# Side-chain changes in a minibinder against an MBL fold metallo-hydrolase

Target, an MBL fold metallo-hydrolase from the Terrabacteria group: MNLHHLTVGLLHVNCFLLIDPESREAWLIDPGGNANDILQLVQDAHAHLTRIINTHAHFDHVLAAPDIKKATGAAFHLHRAEQPVLDFAPQAVKSWLGWEWGPSPNVDVYLEHGDLLSLGKESLEVRHVPGHSPGSVIYVDHKGRQAWVGDTLFCGGIGRTDLPGGNQQQLLQAIGEQILSLPDDYILYPGHGPFTTVGEERRTNPFISPDLWVG

Starting design, a 71-residue minibinder: MTEEQIDRLFLYKRFMQAGDELNKLMKNIDPDDEEKIEEAKEKYEKKNEELKEEFRELVKDDDGPDYFDLR

A model of the two together, with the target as the first chain:
Amino acid sequence: MNLHHLTVGLLHVNCFLLIDPESREAWLIDPGGNANDILQLVQDAHAHLTRIINTHAHFDHVLAAPDIKKATGAAFHLHRAEQPVLDFAPQAVKSWLGWEWGPSPNVDVYLEHGDLLSLGKESLEVRHVPGHSPGSVIYVDHKGRQAWVGDTLFCGGIGRTDLPGGNQQQLLQAIGEQILSLPDDYILYPGHGPFTTVGEERRTNPFISPDLWVG
Amino acid sequence: MTEEQIDRLFLYKRFMQAGDELNKLMKNIDPDDEEKIEEAKEKYEKKNEELKEEFRELVKDDDGPDYFDLR
């Protein structure tokens, strides 16, 4: 599986393009902006984009999704619990940016905890990690020993929990159960900022205490 | 962009940056120093509430429910 990375949008969201090298089938994670740059990357990679798989639906992670869907026909995937966040995104954009953006993309496939998504010879396990938002998910590639974690766990931090639908205790518990349960060498790709590993965050993240991962 | 849109974008960036500032403060605090940890959290919460009040004023004339629905 080939991995491409773009930093997109006003808040510098990490957007990822995953490509099966044999079939050229591709999946897009969190198209937060710069739709033309994303489409150019898809074209330059000779990729056939079939899915948009979002970690969550805060607007800075979805702004380009309608344009990408229209241009490629890719199916938009989201956890069902994130639907209220997606529904509110046009209002959030209007409130925070003063832009008229919308409608939000329709969800073509609702994801659930424990789902397995197959891309060529690799599978992504979907894990529900709520607390930054109600329907945040991560995608875990066990063969590649890596995970896309959205805005749940960052290098040296965690996602904020004071936005509507947020819950700090819920997030800390879900990080412990679903992310810190992974082996230390797994690479973590957050929605913002530098990449990290499970082991690095276990050792140095100031929001992660020994009590969180007692198990 | 209009001046209003610029003001909104500036406030949005400041609001999102407040979380980054807490993360940076926490990196420099001994994890066993509970007093300094609580001081950092209180400073963040105070700044965050000031930014939410600024946001409420900025969007007071908008149609529909506000982003926080905290009224």
């Amino acid at each position: 599986m080939n991995l491409h990375h773009l930093t997109v949008g006003l808040l510098h969201v990490n957007c990822f393009l995953l490509i099966d090298p044999e079939s050229r089938e591709a999946w897009l994670i969190d198209p937060g902006g710069n739709a033309n740059d994303i489409l150019q990357l898809v074209q330059d990679a000779h990729a056939h984009l079939t899915r948009i798989i979002n970690t969550h639906a805060h607007f800075d992670h979805v702004l380009a999704a309608p344009d990408i869907k229209k241009a490629t026909g890719a199916a938009f995937h989201l956890h069902r619990a994130e639907q209220p966040v997606l529904d509110f995104a046009p209002q959030a954009v209007k409130s925070w940016l003063g832009w008229e953006w919308g409608p939000s993309p329709n969800v073509d496939v609702y994801l659930e905890h424990g789902d397995l998504l197959s891309l060529g010879k690799e599978s992504l396990e979907v894990r529900h990690v709520p607390g930054h938002s109600p329907g945040s998910v991560i995608y875990v590639d066990h063969k590649g020993r890596q995970a896309w974690v959205g805005d749940t766990l960052f290098c040296g931090g965690i996602g904020r929990t004071d936005l509507p639908g947020g819950n700090q205790q819920q997030l800390l518990q879900a990080i412990g159960e679903q992310i810190l349960s992974l082996p230390d060498d797994y690479i973590l790709y957050p929605g913002h900022g530098p990449f990290t590993t499970v082991g690095e965050e276990r050792r140095t993240n100031p929001f992660i205490s020994p009590d969180l991962w007692v198990g | 962009m209009t001046e209003e849109q610029i003001d909104r974008l500036f406030l949005y960036k400041r609001f999102m940056q407040a979380g980054d500032e807490l993360n940076k403060l926490m990196k420099n605090i001994d994890p066993d120093d509970e007093e300094k940890i609580e001081e950092a959290k209180e400073k963040y919460e105070k700044k965050n509430e000031e930014l939410k009040e600024e946001f409420r004023e900025l969007v007071k004339d908008d149609d529909g429910p506000d982003y926080f629905d905290l009224r």

The site on the target combined a helical segment bearing F88, A92, S95, W96 and L97 with nearby F59 and several loops. These supplied L10 and L11, the stretch from G156 to P164 with its charged R160 and D162, and P206 and F207. The binder met this surface with two helices and a C-terminal loop.

All structures and outcomes here were predicted by computer, and none was tested experimentally. Each variant was made from, and compared with, the best design so far, called the baseline.

## 1. L22Y

L22Y, in the binder's first helix, was expected to enhance affinity greatly. Leucine had rested against target F207, and tyrosine kept the same partner. An aromatic ring offers phenylalanine a broader surface than leucine does, which may explain the gain. This variant became the baseline.

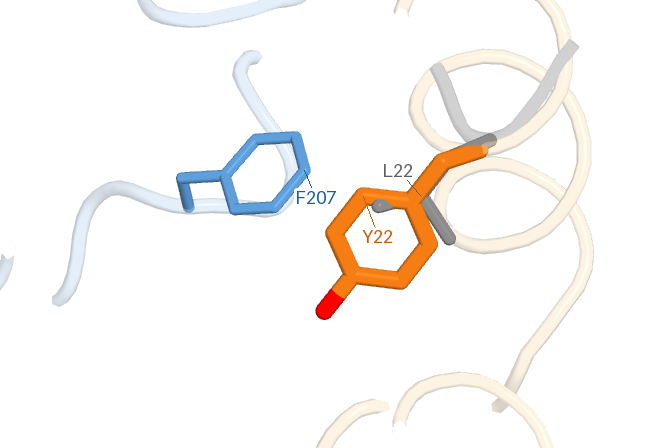
L22Y beside target F207, with the old side chain in gray, the new one in orange and the target's residues in blue. Throughout, dashed lines are the polar contacts of just the one model drawn; a bond that most other predictions lack is treated as absent in the text.

## 2. Y12M and M16S

Together, the first-helix changes Y12M and M16S were predicted to be very harmful. Binder Y12 had lain against target L11, F59, W96 and L97, and binder M16 against target L11. The variant could not be placed reliably on the target, so its contacts were unknown. Less nonpolar surface over this hydrophobic patch was a plausible cause, though neither change could be singled out. The baseline stayed.

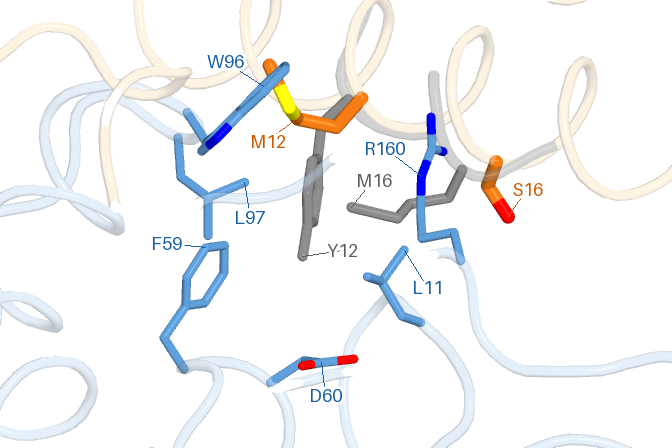
Y12M and M16S laid onto the earlier design's pose, with target L11, F59, W96 and L97.

## 3. M16Y and N48Y

Combining M16Y in the first helix with N48Y in the second was expected to hurt badly. Methionine had touched target L11, while asparagine had formed hydrogen bonds with target R160 and D162. No dependable binding arrangement emerged. Either bulky ring might have crowded the interface, and tyrosine probably could not reproduce the bonds of a short amide. Both changes were discarded.

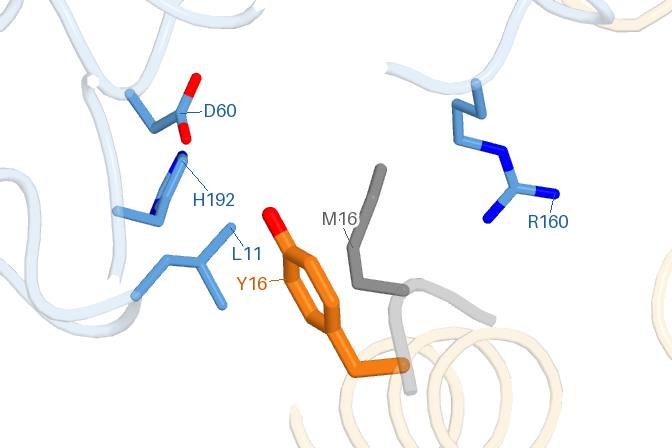
M16Y laid onto the earlier design's pose, with target L11, D60, R160 and H192.

## 4. F15K and K27W

F15K with K27W, both in the first helix, was expected to reduce affinity. Binder F15 had packed against target W96, R160 and L163, with a backbone hydrogen bond to R160, whereas K27 had only grazed target G156 and P206. The binder now sat differently: K15 had no lasting partner, and W27 met target L3, H5 and F195. A positive charge would seem ill suited to a hydrophobic spot beside an arginine, but the tryptophan may also have favored the shift. Neither was kept.

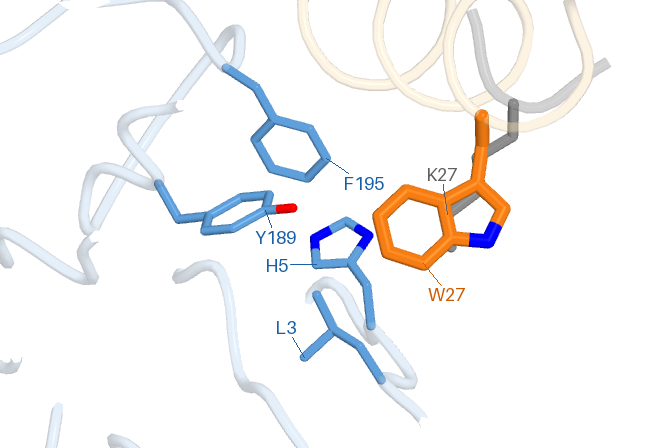
K27W near target L3, H5, Y189 and F195, with the old binder laid onto the new pose.

## 5. Y67P

A large loss of affinity was predicted for Y67P, in the binder's C-terminal loop. Tyrosine had spanned target F88, A92, W96 and P164, while proline reached only F88. Binder F68 picked up a contact with target L163, apparently too little to compensate. Proline both removes the aromatic ring and restricts the backbone, and either could have mattered. Y67 was retained.

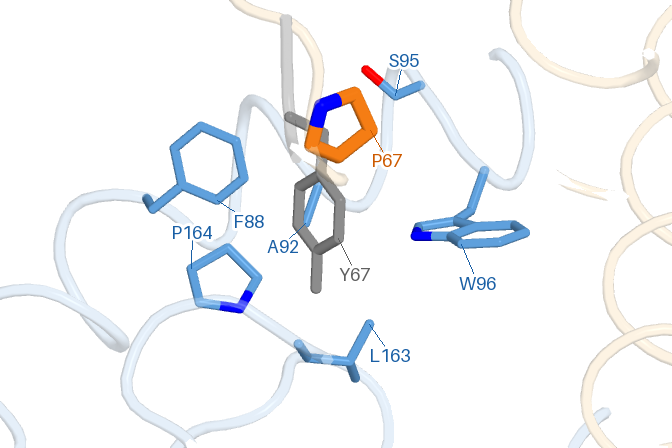
Y67P among target F88, A92, W96 and P164.

## 6. Y67V

Y67V, at the same loop position, was predicted to be harmful. Valine held on to target F88 and W96 but not A92 or P164, and binder V59 lost its contact with target S95. It preserved more of tyrosine's contacts than proline had and cost less, suggesting that this position rewarded a side chain big enough to bridge the helix and the loop of the target. The baseline was unchanged.

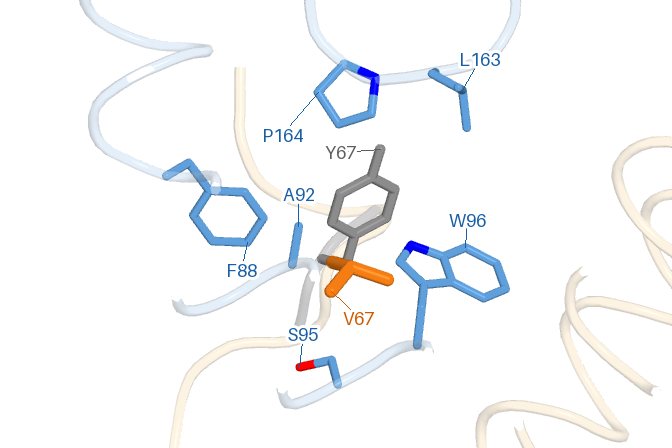
Y67V with target F88, A92, W96 and P164.

## 7. F55Y

In the second helix, F55Y was expected to hurt. Both rings lay against target S95 and W96, and tyrosine added a hydrogen bond to S95, while binder V59 lost touch with that serine. A hydroxyl must give up water to enter an interface, so the new bond may not have repaid that cost and the lost packing. Phenylalanine stayed.

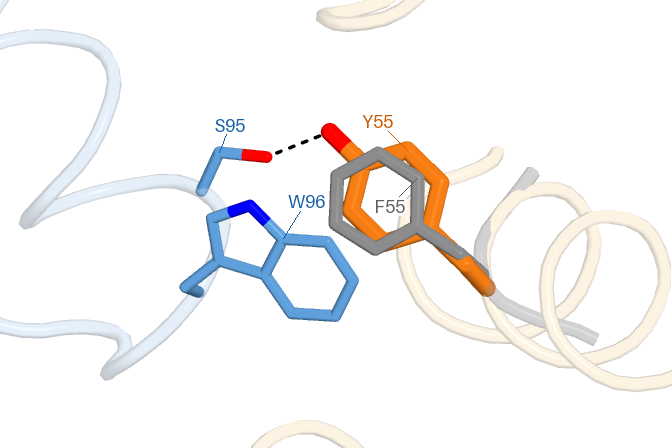
F55Y next to target S95 and W96.

## 8. L70T

L70T, near the binder's C-terminus, was predicted to be harmless, with no real gain either. Leucine had contacted target F88 and P164, and the smaller, more polar threonine kept only P164. The contact with F88 from this position thus seemed dispensable. The change was not carried forward.

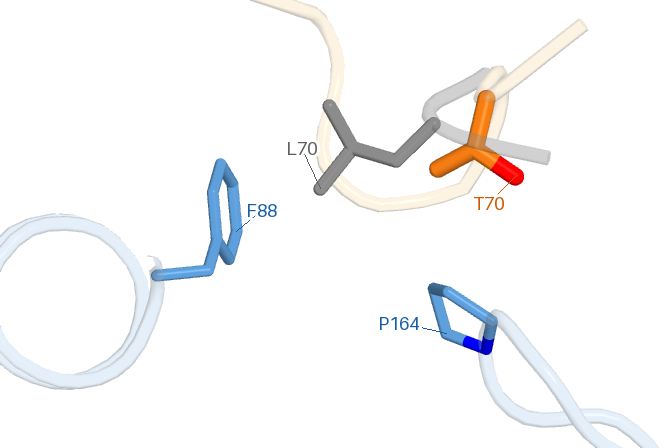
L70T alongside target F88 and P164.

## 9. K27R and F55Y

Pairing K27R in the first helix with F55Y in the second was expected to leave affinity about the same. Where lysine had brushed target G156 and P206, arginine packed against both and formed a hydrogen bond to the G156 backbone. Binder Y55 again bonded to target S95, and binder L11 gained a contact with target W96. Since F55Y alone had been unfavorable, arginine appeared to offset it. The baseline remained in place.

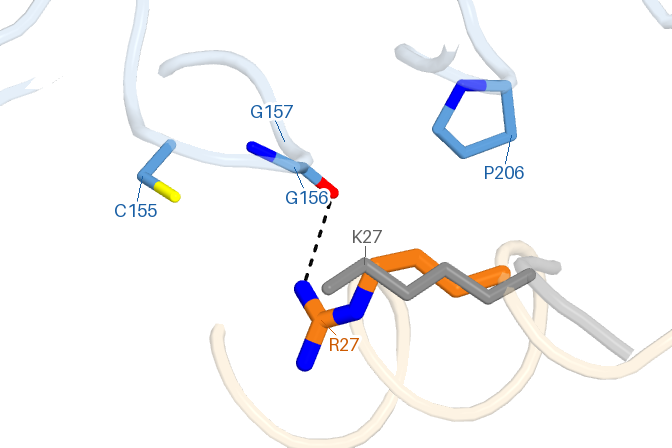
K27R with target C155, G156, G157 and P206.

## 10. K13F and K27R

The first-helix pair K13F and K27R was predicted to be helpful. Binder K13 had hardly reached target L10, whereas phenylalanine settled against target L10 and L11, a nonpolar match. R27 repeated its packing and its bond to the G156 backbone, which suits a long hydrogen-bond donor facing a glycine loop. Variant 9 suggested that arginine contributed, but the share of F13 was not isolated. Both entered the new baseline.

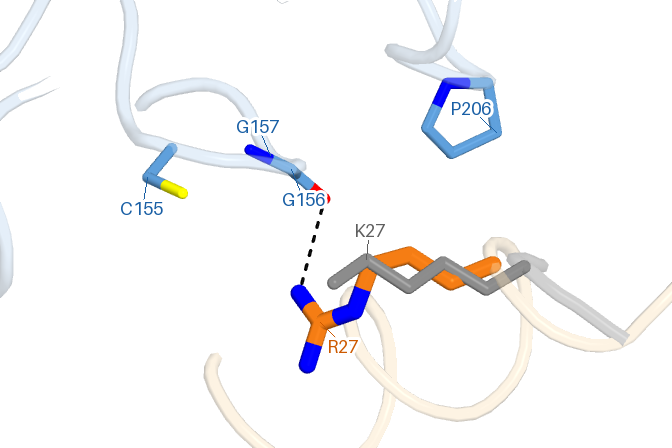
K27R facing target G156, G157 and P206.

## 11. M26I

A drop in affinity was expected from M26I, in the first helix. Methionine and isoleucine both lay against target P206 and F207, so the contacts did not explain the result. The flexible, unbranched methionine may simply have fitted this surface more closely. M26 was kept.

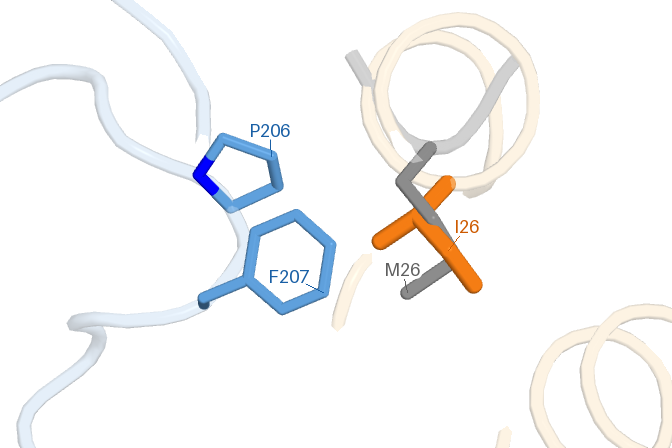
M26I against target P206 and F207.

## 12. M26I and D62N

M26I together with D62N, in the loop after the second helix, was predicted to be strongly harmful. Binder I26 still met target P206 and F207. Aspartate had lightly touched target K94 and S95, and asparagine grazed only S95. Two hydrogen bonds also disappeared, from binder R8 to the target K94 backbone and from the binder D63 backbone to target Q91. The loss exceeded that of M26I alone, implicating D62N, perhaps because the negative charge had steadied the loop near K94. The pair was dropped.

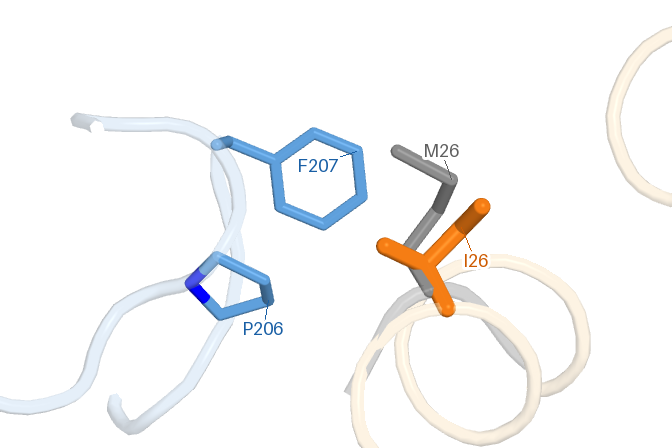
M26I and the neighboring target residues P206 and F207.

## 13. R8G and L11N

R8G with L11N, early in the first helix, was expected to reduce affinity sharply. Binder R8 had bonded to the backbone of target K94 and S95 and leaned on L97, while binder L11 had just reached target W96. The binder changed position, leaving G8 in faint contact with target L10 and H12 and N11 without a stable partner. Glycine cannot replace arginine's bonds, and both new residues tend to weaken helices, so either could have contributed. The baseline stood.

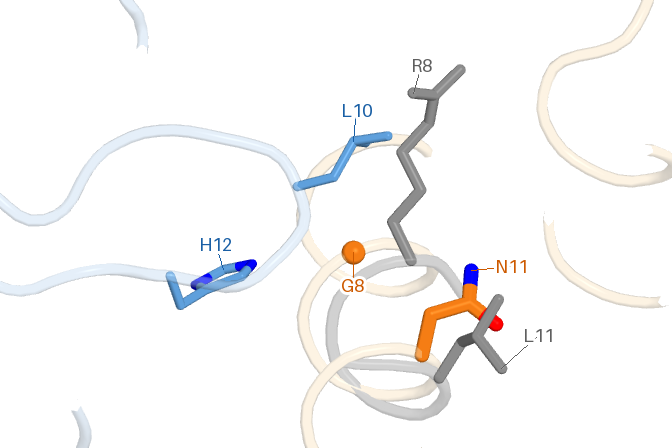
R8G and L11N with target L10 and H12, the old binder laid onto the new pose.

## 14. M16L

M16L, in the first helix, was expected to hurt considerably. Leucine touched target L11 as methionine had, but binder N23 lost a hydrogen bond to the target I158 backbone. Branching may have nudged the helix out of place, although the local contacts gave no clear reason for so large an effect. Methionine remained.

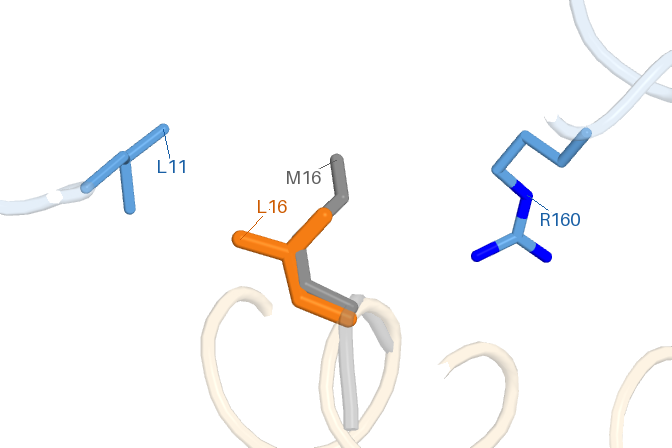
M16L near target L11 and R160.

## 15. R27V and K41V

R27V in the first helix and K41V in the second were jointly predicted to be harmful. Binder V27 still packed against target G156 and P206 but could not supply arginine's hydrogen bond, and binder N23 lost its bond to target I158. Position 41 had no persistent target contact before or after. The lost bonds offered one explanation, though valine's poor helix propensity could have mattered at either position. Neither change was adopted.

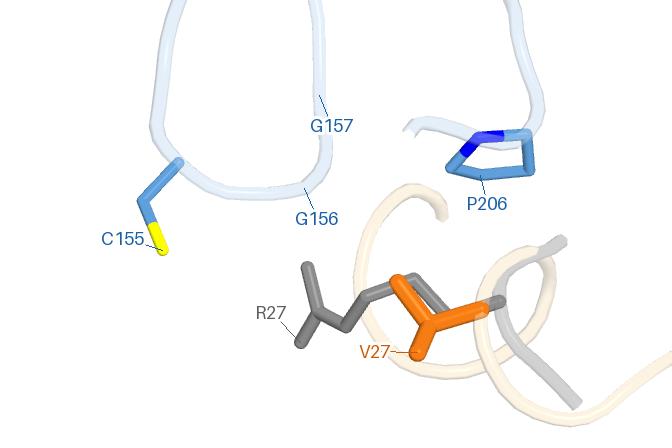
R27V beside target G156, G157 and P206.

## 16. R71K

No appreciable change in affinity was expected from R71K, at the binder's C-terminus. Neither residue engaged the target consistently, and the positive charge was preserved, so there was probably little to gain or lose. The baseline kept arginine.

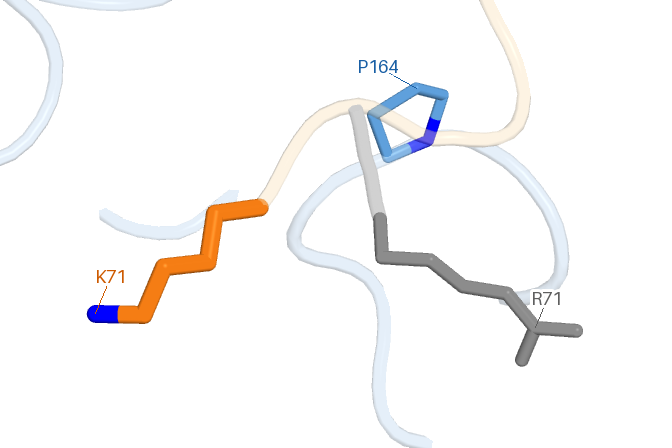
R71K with target P164.

## 17. L11Y and P31F

L11Y in the first helix, with P31F in the loop after it, was predicted to be highly harmful. Binder Y11 packed against target W96, which leucine had only skimmed, and F31 reached target P206, where proline had made no steady contact. Binder Y44 also gained a hydrogen bond to target R160. However, binder N23 lost its contact with target G157 and its bond to I158, and binder K52 lost its salt bridge to target D162. The added bulk, or the loss of proline's stiffness, may have disturbed the fit. Both were set aside.

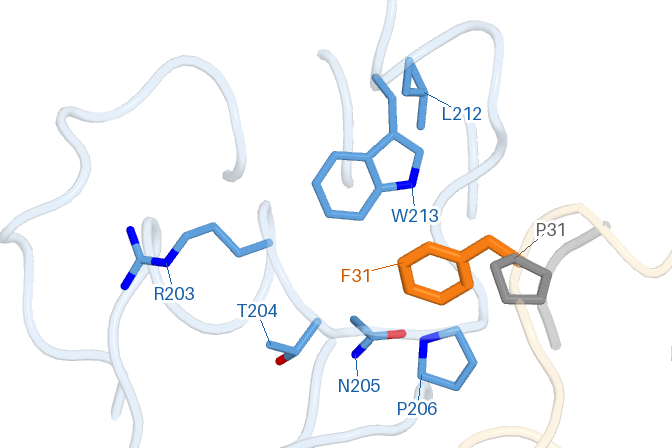
P31F near target R203, N205, P206 and W213.

## 18. Y12L, L70Q and R71P

Y12L in the first helix, with L70Q and R71P at the C-terminus, was expected to help. Binder L12 kept tyrosine's contacts with target L11, W96 and L97 but gave up F59. Binder Q70 lay against target F88 and P164, as leucine had, and P71, like arginine, had no regular partner. No new contact explained the gain, and no single change could be credited, but an aromatic ring was evidently not required at position 12. All three joined the baseline.

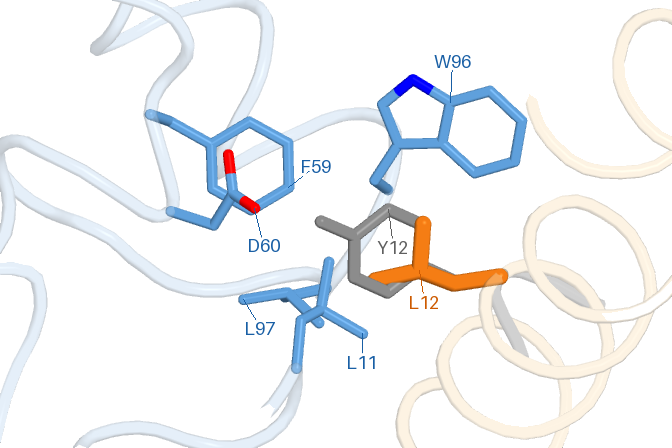
Y12L among target L11, F59, W96 and L97.

## The resulting design

Variant 18 was the best overall, carrying Y12L, K13F, L22Y, K27R, L70Q and R71P. It was predicted to bind far better than the starting design, with a confidently modelled interface.

Final sequence: MTEEQIDRLFLLFRFMQAGDEYNKLMRNIDPDDEEKIEEAKEKYEKKNEELKEEFRELVKDDDGPDYFDQP

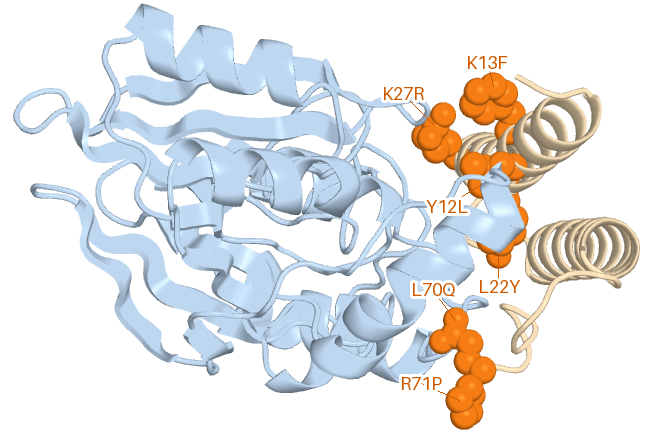
The whole final complex, with the target in pale blue, the binder in pale orange and the side chains that differ from the start as orange spheres.

## What this target wants

The predictions favored nonpolar cover over target L10, L11, W96 and L97, supplied by binder L9, L12, F13, F15, M16 and F55. The clearest single-change evidence supported tyrosine at binder position 22 against target F207, tyrosine at 67 bridging target F88, W96 and P164, phenylalanine at 55, and methionine at 16 and 26.

Polar groups were favored where they had partners: binder R8 and R27 at the target backbone of K94, S95 and G156, N48 at target R160 and D162, and K52 at D162. Acidic binder D62 also seemed worth keeping, although much of the evidence for these polar positions came from combined changes. Binder positions 70 and 71 appeared tolerant.

The predictions argued against branched replacements for those methionines, small residues at 67, and added bulk or hydroxyls that came at the expense of existing contacts.